User: How can a nanobody grip a site crowded with glutamates, whose charges are costly to bury, with only modest nonpolar patches between them? The target is a NUDIX domain-containing protein from Chloroflexota.

Target sequence: MIGRIRALALAYIRLHDEVLVMQVPDMPADAGLCCRLIGGGIEFGEPSETALCRELAEELGVTVTQAHYLGTVENIFTHQGRPGHELCQIYTVEIEQIAALRARGDAFEVTEENLTNYTALWRPWDDFTSGRATLYPDNVLRLLPGV

Starting nanobody: QVQLQESGGGLVQAGGSLRLSCAASGNIDNIRRTGWYRQAPGKERELVASIAPGDYTRYADSVKGRFTISRDNAKNTVYLQMNSLKPEDTAVYYCAAVVIVPAGRGGIPGKNVVYWGQGTQVTVSS

Structure prediction before any mutation:
Amino acid sequence: MIGRIRALALAYIRLHDEVLVMQVPDMPADAGLCCRLIGGGIEFGEPSETALCRELAEELGVTVTQAHYLGTVENIFTHQGRPGHELCQIYTVEIEQIAALRARGDAFEVTEENLTNYTALWRPWDDFTSGRATLYPDNVLRLLPGV
Amino acid sequence: QVQLQESGGGLVQAGGSLRLSCAASGNIDNIRRTGWYRQAPGKERELVASIAPGDYTRYADSVKGRFTISRDNAKNTVYLQMNSLKPEDTAVYYCAAVVIVPAGRGGIPGKNVVYWGQGTQVTVSS
Repeated sequence: MIGRIRALALAYIRLHDEVLVMQVPDMPADAGLCCRLIGGGIEFGEPSETALCRELAEELGVTVTQAHYLGTVENIFTHQGRPGHELCQIYTVEIEQIAALRARGDAFEVTEENLTNYTALWRPWDDFTSGRATLYPDNVLRLLPGV
Repeated sequence: QVQLQESGGGLVQAGGSLRLSCAASGNIDNIRRTGWYRQAPGKERELVASIAPGDYTRYADSVKGRFTISRDNAKNTVYLQMNSLKPEDTAVYYCAAVVIVPAGRGGIPGKNVVYWGQGTQVTVSS
């Protein structure tokens, strides 16, 4: 099988002591709540900050006013027997419509471009630092500033 | 409720051009994203192009450089300019609008609803 490395731009979206993440379904029952940062693939010829802003506009309908690069996480995994390899560029963001985004509720549906849905969740940051929930990509917590 | 009216499809020879229009009416203030999708016989419906706030656009690889999505906010209309058409572009083209439905009473979470037009046939002859 010929493997492909995917480049992603992912957003650390914080409001007060909460972060907006996507729920990761189909994890082992004993894994607890599994989440990942919201974002998506970087297109050929597209700067990663542009990809981040585009993905948030497409997924959440919001405008990023500032994005700050935090670092890159390499994520190498096997899912359903298929190998995966991702380079994830992590940003913190300022969002013009952050209050309206919070007002959508503690959990809400997001429709992706392929018309599948995921659940976006506002979670206390402490859920991840305490280990009550897991945040993907692996090892991303070491890059994220605390509340 | 959002209603979408497509127009502009038809029969065209390979190498030709068509411009599709999608006019939106009804409760349009909560449209988060509008896009064009297509479905050829026996195939899954696939994204062709979409446009999001800030005029961010996305295109399927098969149409990049040939198709352009655009928006006229005064007319509440999204266009798909299709140039250099190929027989493999033959499909029914659907306009879709993703609309935010805010959280409801009693803790009902917010969601998105996708509204579809009825579709317009594009046929590209060799």

Model: In principle, by pairing charges, hydrogen bonding to exposed backbone and covering those patches. All structures and binding effects here are computed, not measured. Numbering runs sequentially along each chain, and each replacement is made in the parent sequence, the best binder so far.

User: The binder's Ala103, in CDR3, grazes target Arg104. Tighter or looser binding after Ala103Pro?

Model: Neither, really, in the prediction. Proline rests against the target's Ala103 and Arg104, and binder Asn112 gains a hydrogen bond to that arginine, but these contacts bring no evident benefit. The parent sequence stays.

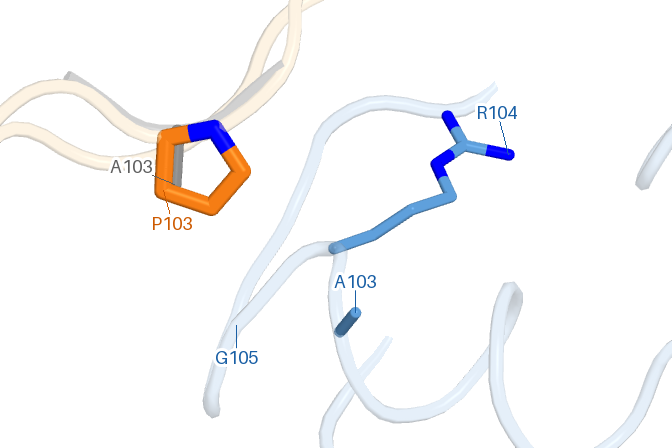
Ala103Pro near target Ala103, Arg104 and Gly105, with the old side chain gray, the new one orange and target residues blue. In every panel, a dashed line is a polar contact in that particular model; a bond that most other predictions lack is treated as absent in the text.

User: Binder Arg58, in CDR2, forms salt bridges with target Glu43, Glu55, Glu58 and Glu113, close to the like-charged Arg54. True or false: Arg58Asn weakens binding.

Model: True, predicted binding is far weaker. No reliable pose emerges, but a short, neutral amide presumably cannot replace those salt bridges.

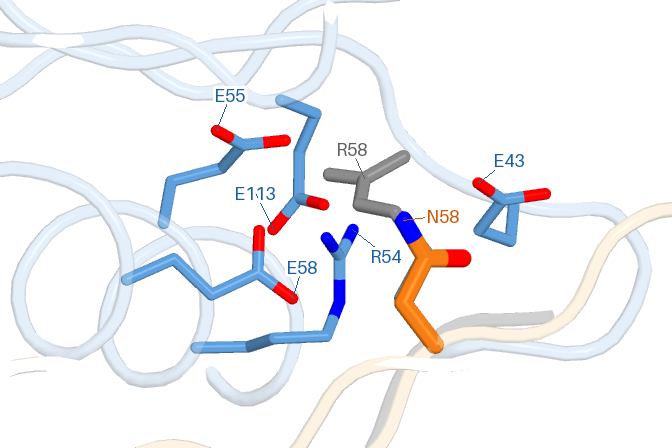
Arg58Asn among target Glu43, Glu55, Glu58 and Glu113.

User: What's the likely effect of Arg58Tyr, at that same glutamate cluster?

Model: Likely a large loss, with no dependable pose. Bulk and a hydroxyl apparently cannot substitute for arginine's charged group.

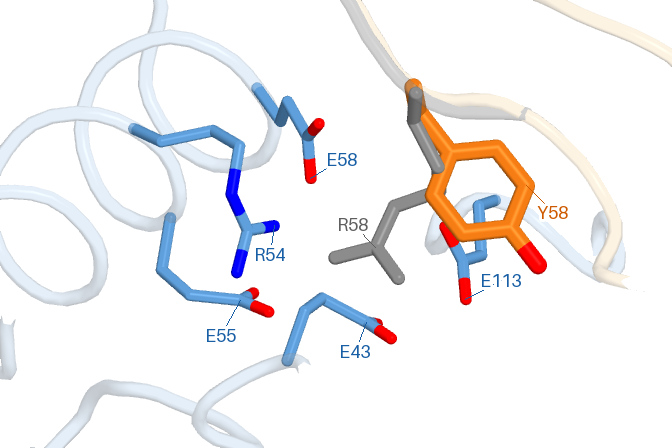
Arg58Tyr, laid onto the parent's pose, near target Glu43, Glu55, Glu58 and Glu113.

User: CDR3's Asn112 lies against target Thr111. Can you tell me whether Asn112His damages the interface?

Model: Yes, binding likely suffers badly. The ring may fit poorly, though the complex is too uncertain to show why.

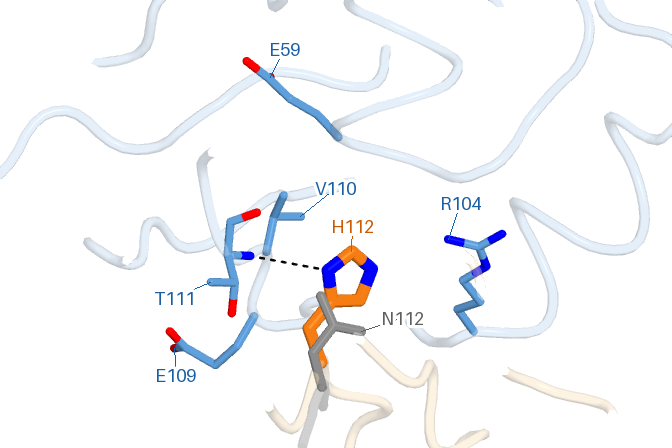
Asn112His near target Glu59, Arg104 and Thr111.

User: CDR2's Tyr56 covers Cys53, Arg54 and Ala57 on a target helix. What does Tyr56Thr do to binding?

Model: It greatly weakens predicted binding, leaving the pose unresolved. Threonine is probably too small to cover that surface.

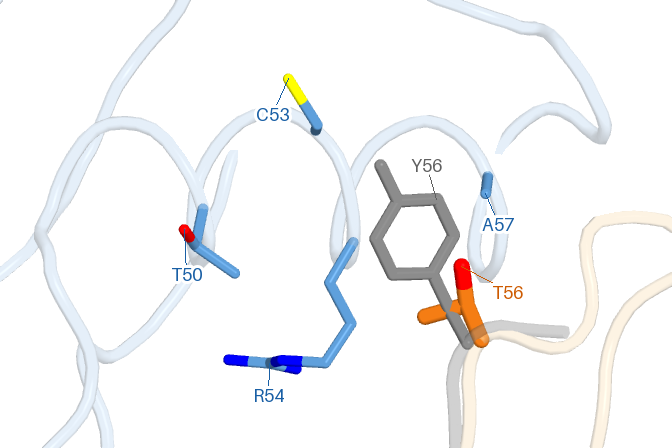
Tyr56Thr, laid onto the parent's pose, beside target Cys53, Arg54 and Ala57.

User: CDR2's Ala52 nestles against target Ala57 and Glu58. Tighter or looser after Ala52Trp?

Model: Far looser, as modelled, with no convincing placement. There is probably no room for an indole so near the helix.

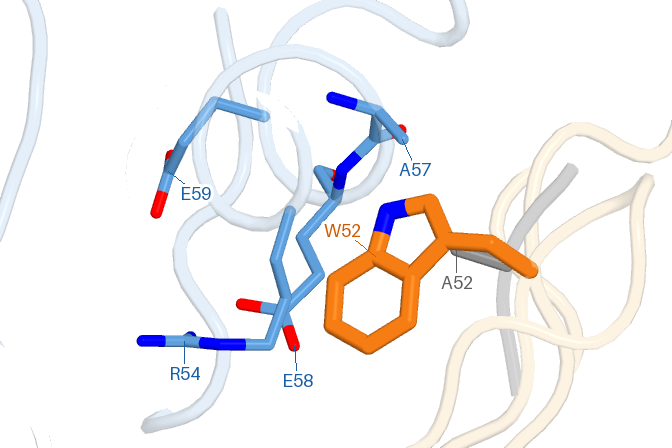
Ala52Trp, laid onto the parent's pose, beside target Ala57 and Glu58.

User: CDR3's Ile100 leans on target Arg104. True or false: Ile100Val makes a weaker binder.

Model: False, it is predicted to be stronger, and becomes the parent sequence. Valine only brushes Arg104, while binder Asn112 gains a backbone hydrogen bond with target Glu109 and binder Val114 meets target Leu115. The smaller side chain may let the loop settle differently.

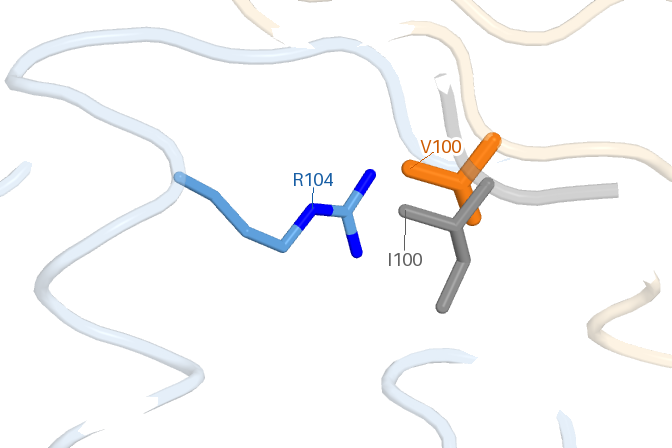
Ile100Val beside target Arg104.

User: Binder Ala52 now sits against target Glu58. What's the likely effect of Ala52Arg?

Model: Likely a large loss, without a trustworthy pose. Together with tryptophan, this suggests that limited space outweighs any attraction to the glutamate.

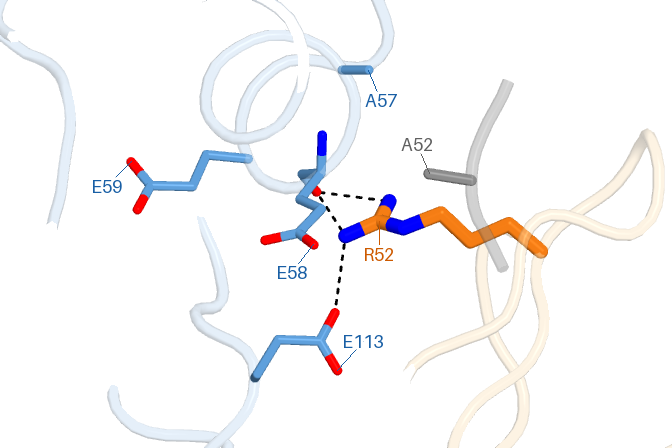
Ala52Arg near target Ala57, Glu58 and Glu113.

User: CDR2's Pro53 skims target Ala57. Does Pro53Arg damage the interface?

Model: Yes, binding likely suffers severely in this parent sequence. No clear pose is available to explain it.

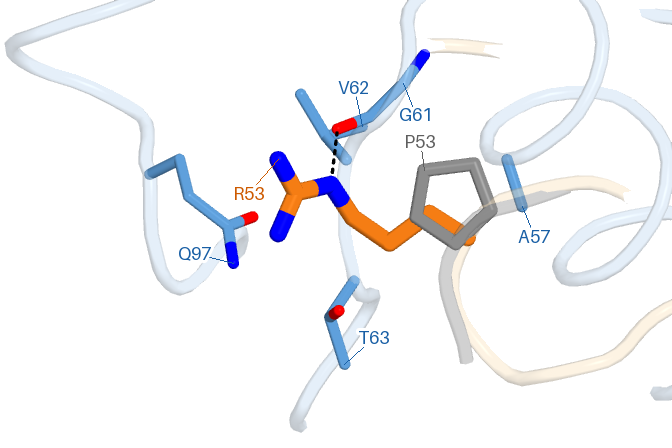
Pro53Arg near target Ala57, Gly61 and Val62.

User: CDR1's Arg32 hydrogen bonds to the backbone of target Glu59 and Leu60, touches Leu60 and Gly61, and lies near Arg104. What does Arg32Ile do?

Model: It strengthens predicted binding and is carried forward. Isoleucine touches only Gly61, and binder Pro53 settles onto target Ala57, while CDR3 loses some contacts with target Glu109, Thr111 and Leu115. Relief of repulsion from target Arg104 may outweigh those losses.

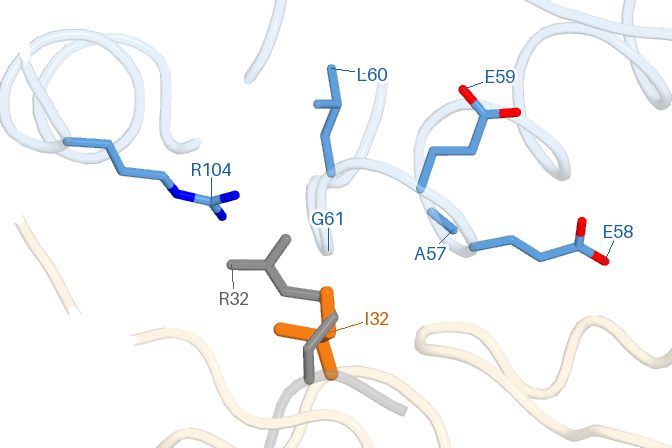
Arg32Ile near target Glu59, Leu60, Gly61 and Arg104.

User: Binder Arg58 now pairs with target Glu43, Glu55 and Glu58 and rests on Glu113. Tighter or looser after Arg58Lys?

Model: Looser, by prediction. Lysine keeps the Glu113 contact but none of the salt bridges, and binder Lys111 leaves target Glu109. Charge alone seems insufficient: arginine's broad guanidinium can engage several carboxylates at once.

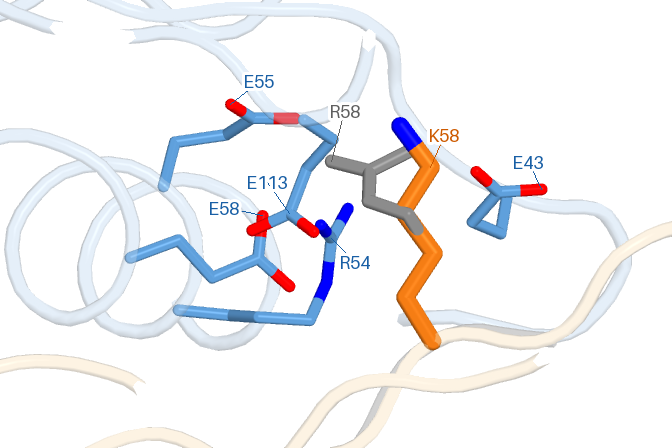
Arg58Lys among target Glu43, Glu55, Glu58 and Glu113.

User: Binder Pro53 now contacts target Ala57 and Gly61. True or false: Pro53Arg weakens this parent sequence.

Model: False, modelled binding strengthens, and this design becomes the parent sequence. Arginine lies against Gly61 and hydrogen bonds to its backbone, although CDR3 loses contacts with target Glu109 and Thr111. Only Arg32Ile separates this from the earlier Pro53Arg design, so arginines at both binder positions may have crowded or repelled each other.

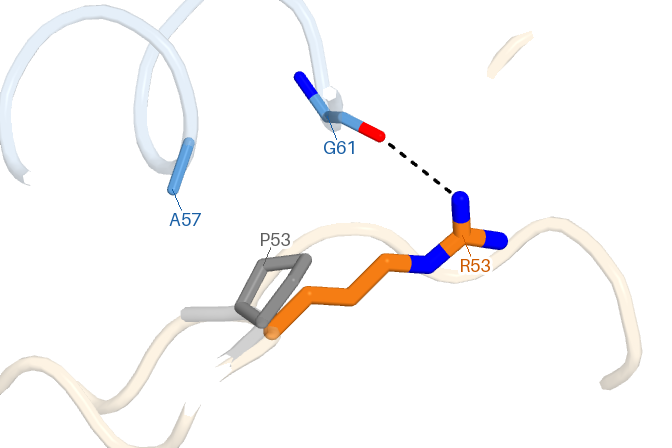
Pro53Arg beside target Ala57 and Gly61.

User: CDR1's Arg33 hydrogen bonds to the backbone of target Glu58, Thr111 and Glu112, and forms a salt bridge with Glu113. What's the likely effect of Arg33Glu?

Model: Likely a large loss, with no credible pose. Glutamate cannot donate those hydrogen bonds and is probably repelled by its acidic surroundings.

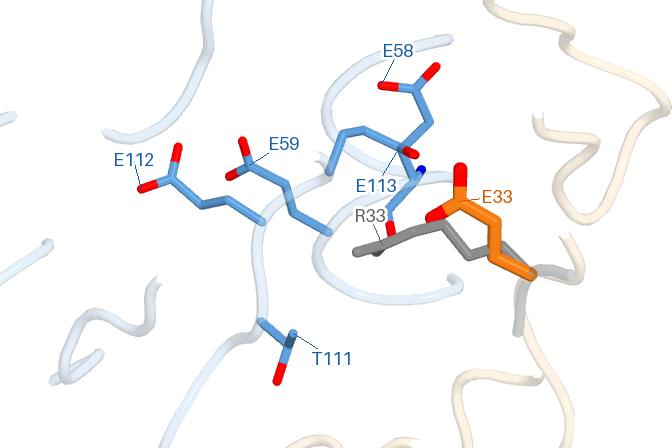
Arg33Glu, laid onto the parent's pose, near target Glu58, Thr111, Glu112 and Glu113.

User: Binder Ile32 touches target Gly61. Can you tell me whether Ile32Val harms the interface?

Model: Yes, binding likely suffers. Valine still touches Gly61, so the contacts do not explain the loss.

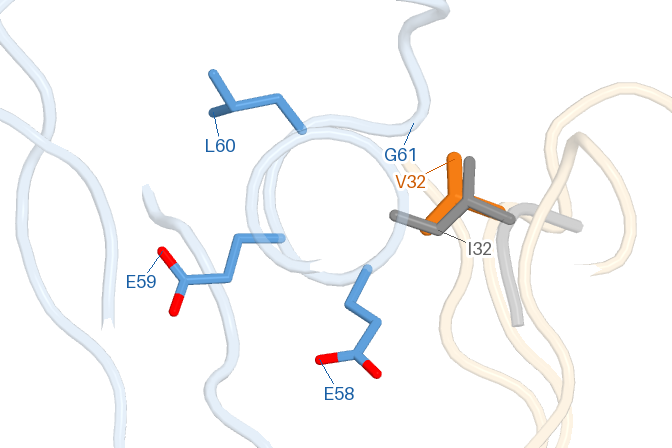
Ile32Val beside target Leu60 and Gly61.

User: Binder Arg53 hydrogen bonds to target Gly61's backbone. What does Arg53Val do?

Model: Nothing notable; predicted binding holds steady, and the parent sequence keeps arginine. Valine fits against target Ala57 and Gly61, perhaps offsetting the lost hydrogen bond.

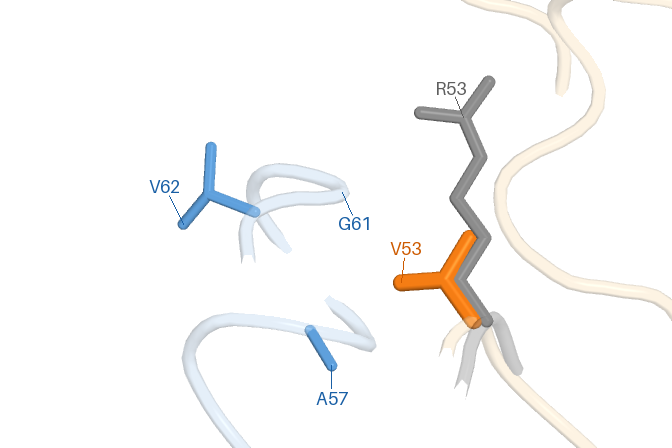
Arg53Val near target Ala57, Gly61 and Val62.

User: Binder Tyr56 still covers target Cys53, Arg54 and Ala57. Tighter or looser after Tyr56Lys?

Model: Much looser, as computed, despite added contacts elsewhere. Lysine reaches Arg54 and Ala57 but misses Cys53. Like threonine, it lacks the broad ring this patch seems to favor, and Arg54 may repel it.

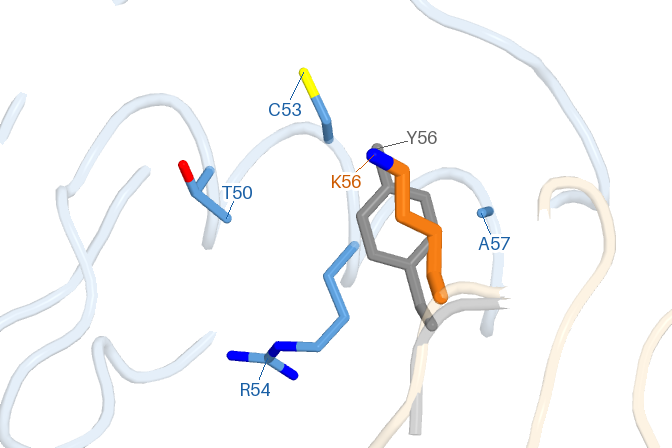
Tyr56Lys beside target Cys53, Arg54 and Ala57.

User: CDR3's Val98 scarcely reaches target Thr111. True or false: Val98Ala weakens binding.

Model: False; predicted binding barely shifts, and the parent sequence stays. Alanine makes no consistent target contact. CDR3 gains contacts with target Glu109 and Glu59 while binder Arg58 slips off target Glu113, apparently to little net effect.

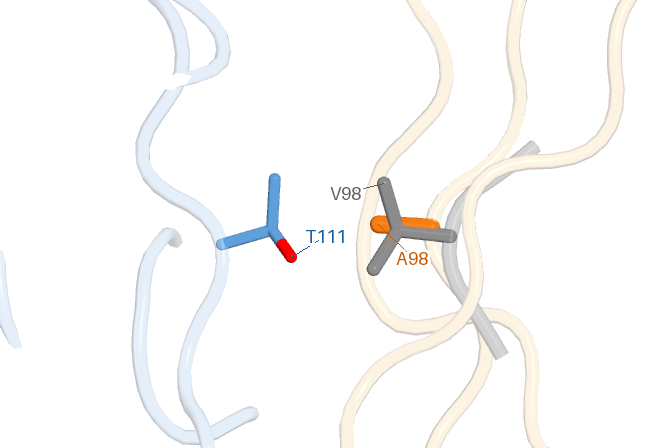
Val98Ala near target Thr111.

User: Which design is best overall?

Model: The one carrying Arg32Ile/Pro53Arg/Ile100Val. It is predicted to bind far better than the start, with moderate confidence in its interface.

Its sequence: QVQLQESGGGLVQAGGSLRLSCAASGNIDNIIRTGWYRQAPGKERELVASIARGDYTRYADSVKGRFTISRDNAKNTVYLQMNSLKPEDTAVYYCAAVVVVPAGRGGIPGKNVVYWGQGTQVTVSS

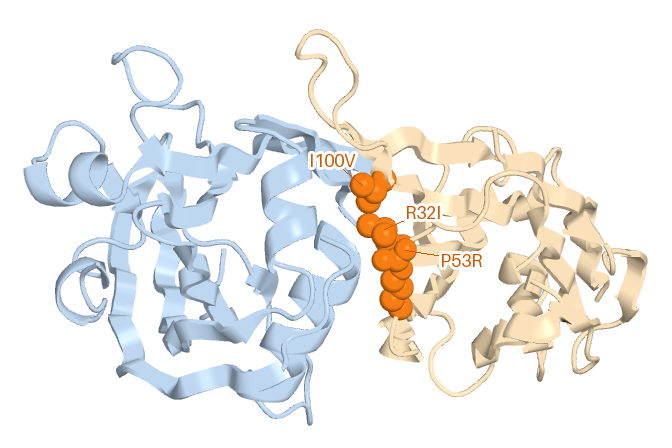
The final complex, with the target pale blue, the binder pale orange and the Arg32Ile/Pro53Arg/Ile100Val side chains as orange spheres.

User: What does this target want from a binder?

Model: The predictions favor arginine at binder positions 33 and 58, to engage the target's backbone and clustered glutamates. Against the target helix, they favor tyrosine's broad ring at 56 and a small residue at 52. Framework Tyr37, Leu47 and Trp116 also meet target Glu113 or Leu115, though their importance is untested.

Around that core, the binder does better with isoleucine than arginine or valine at 32, and with valine than isoleucine at 100. Once Ile32 is present, arginine or valine suits 53. Avoid bulk at 52, negative charge at 33, losing the ring at 56, histidine at 112, arginines at both 32 and 53, and even lysine at 58. Acidic as the site is, positive charge is expected to help only where its shape and neighbors fit.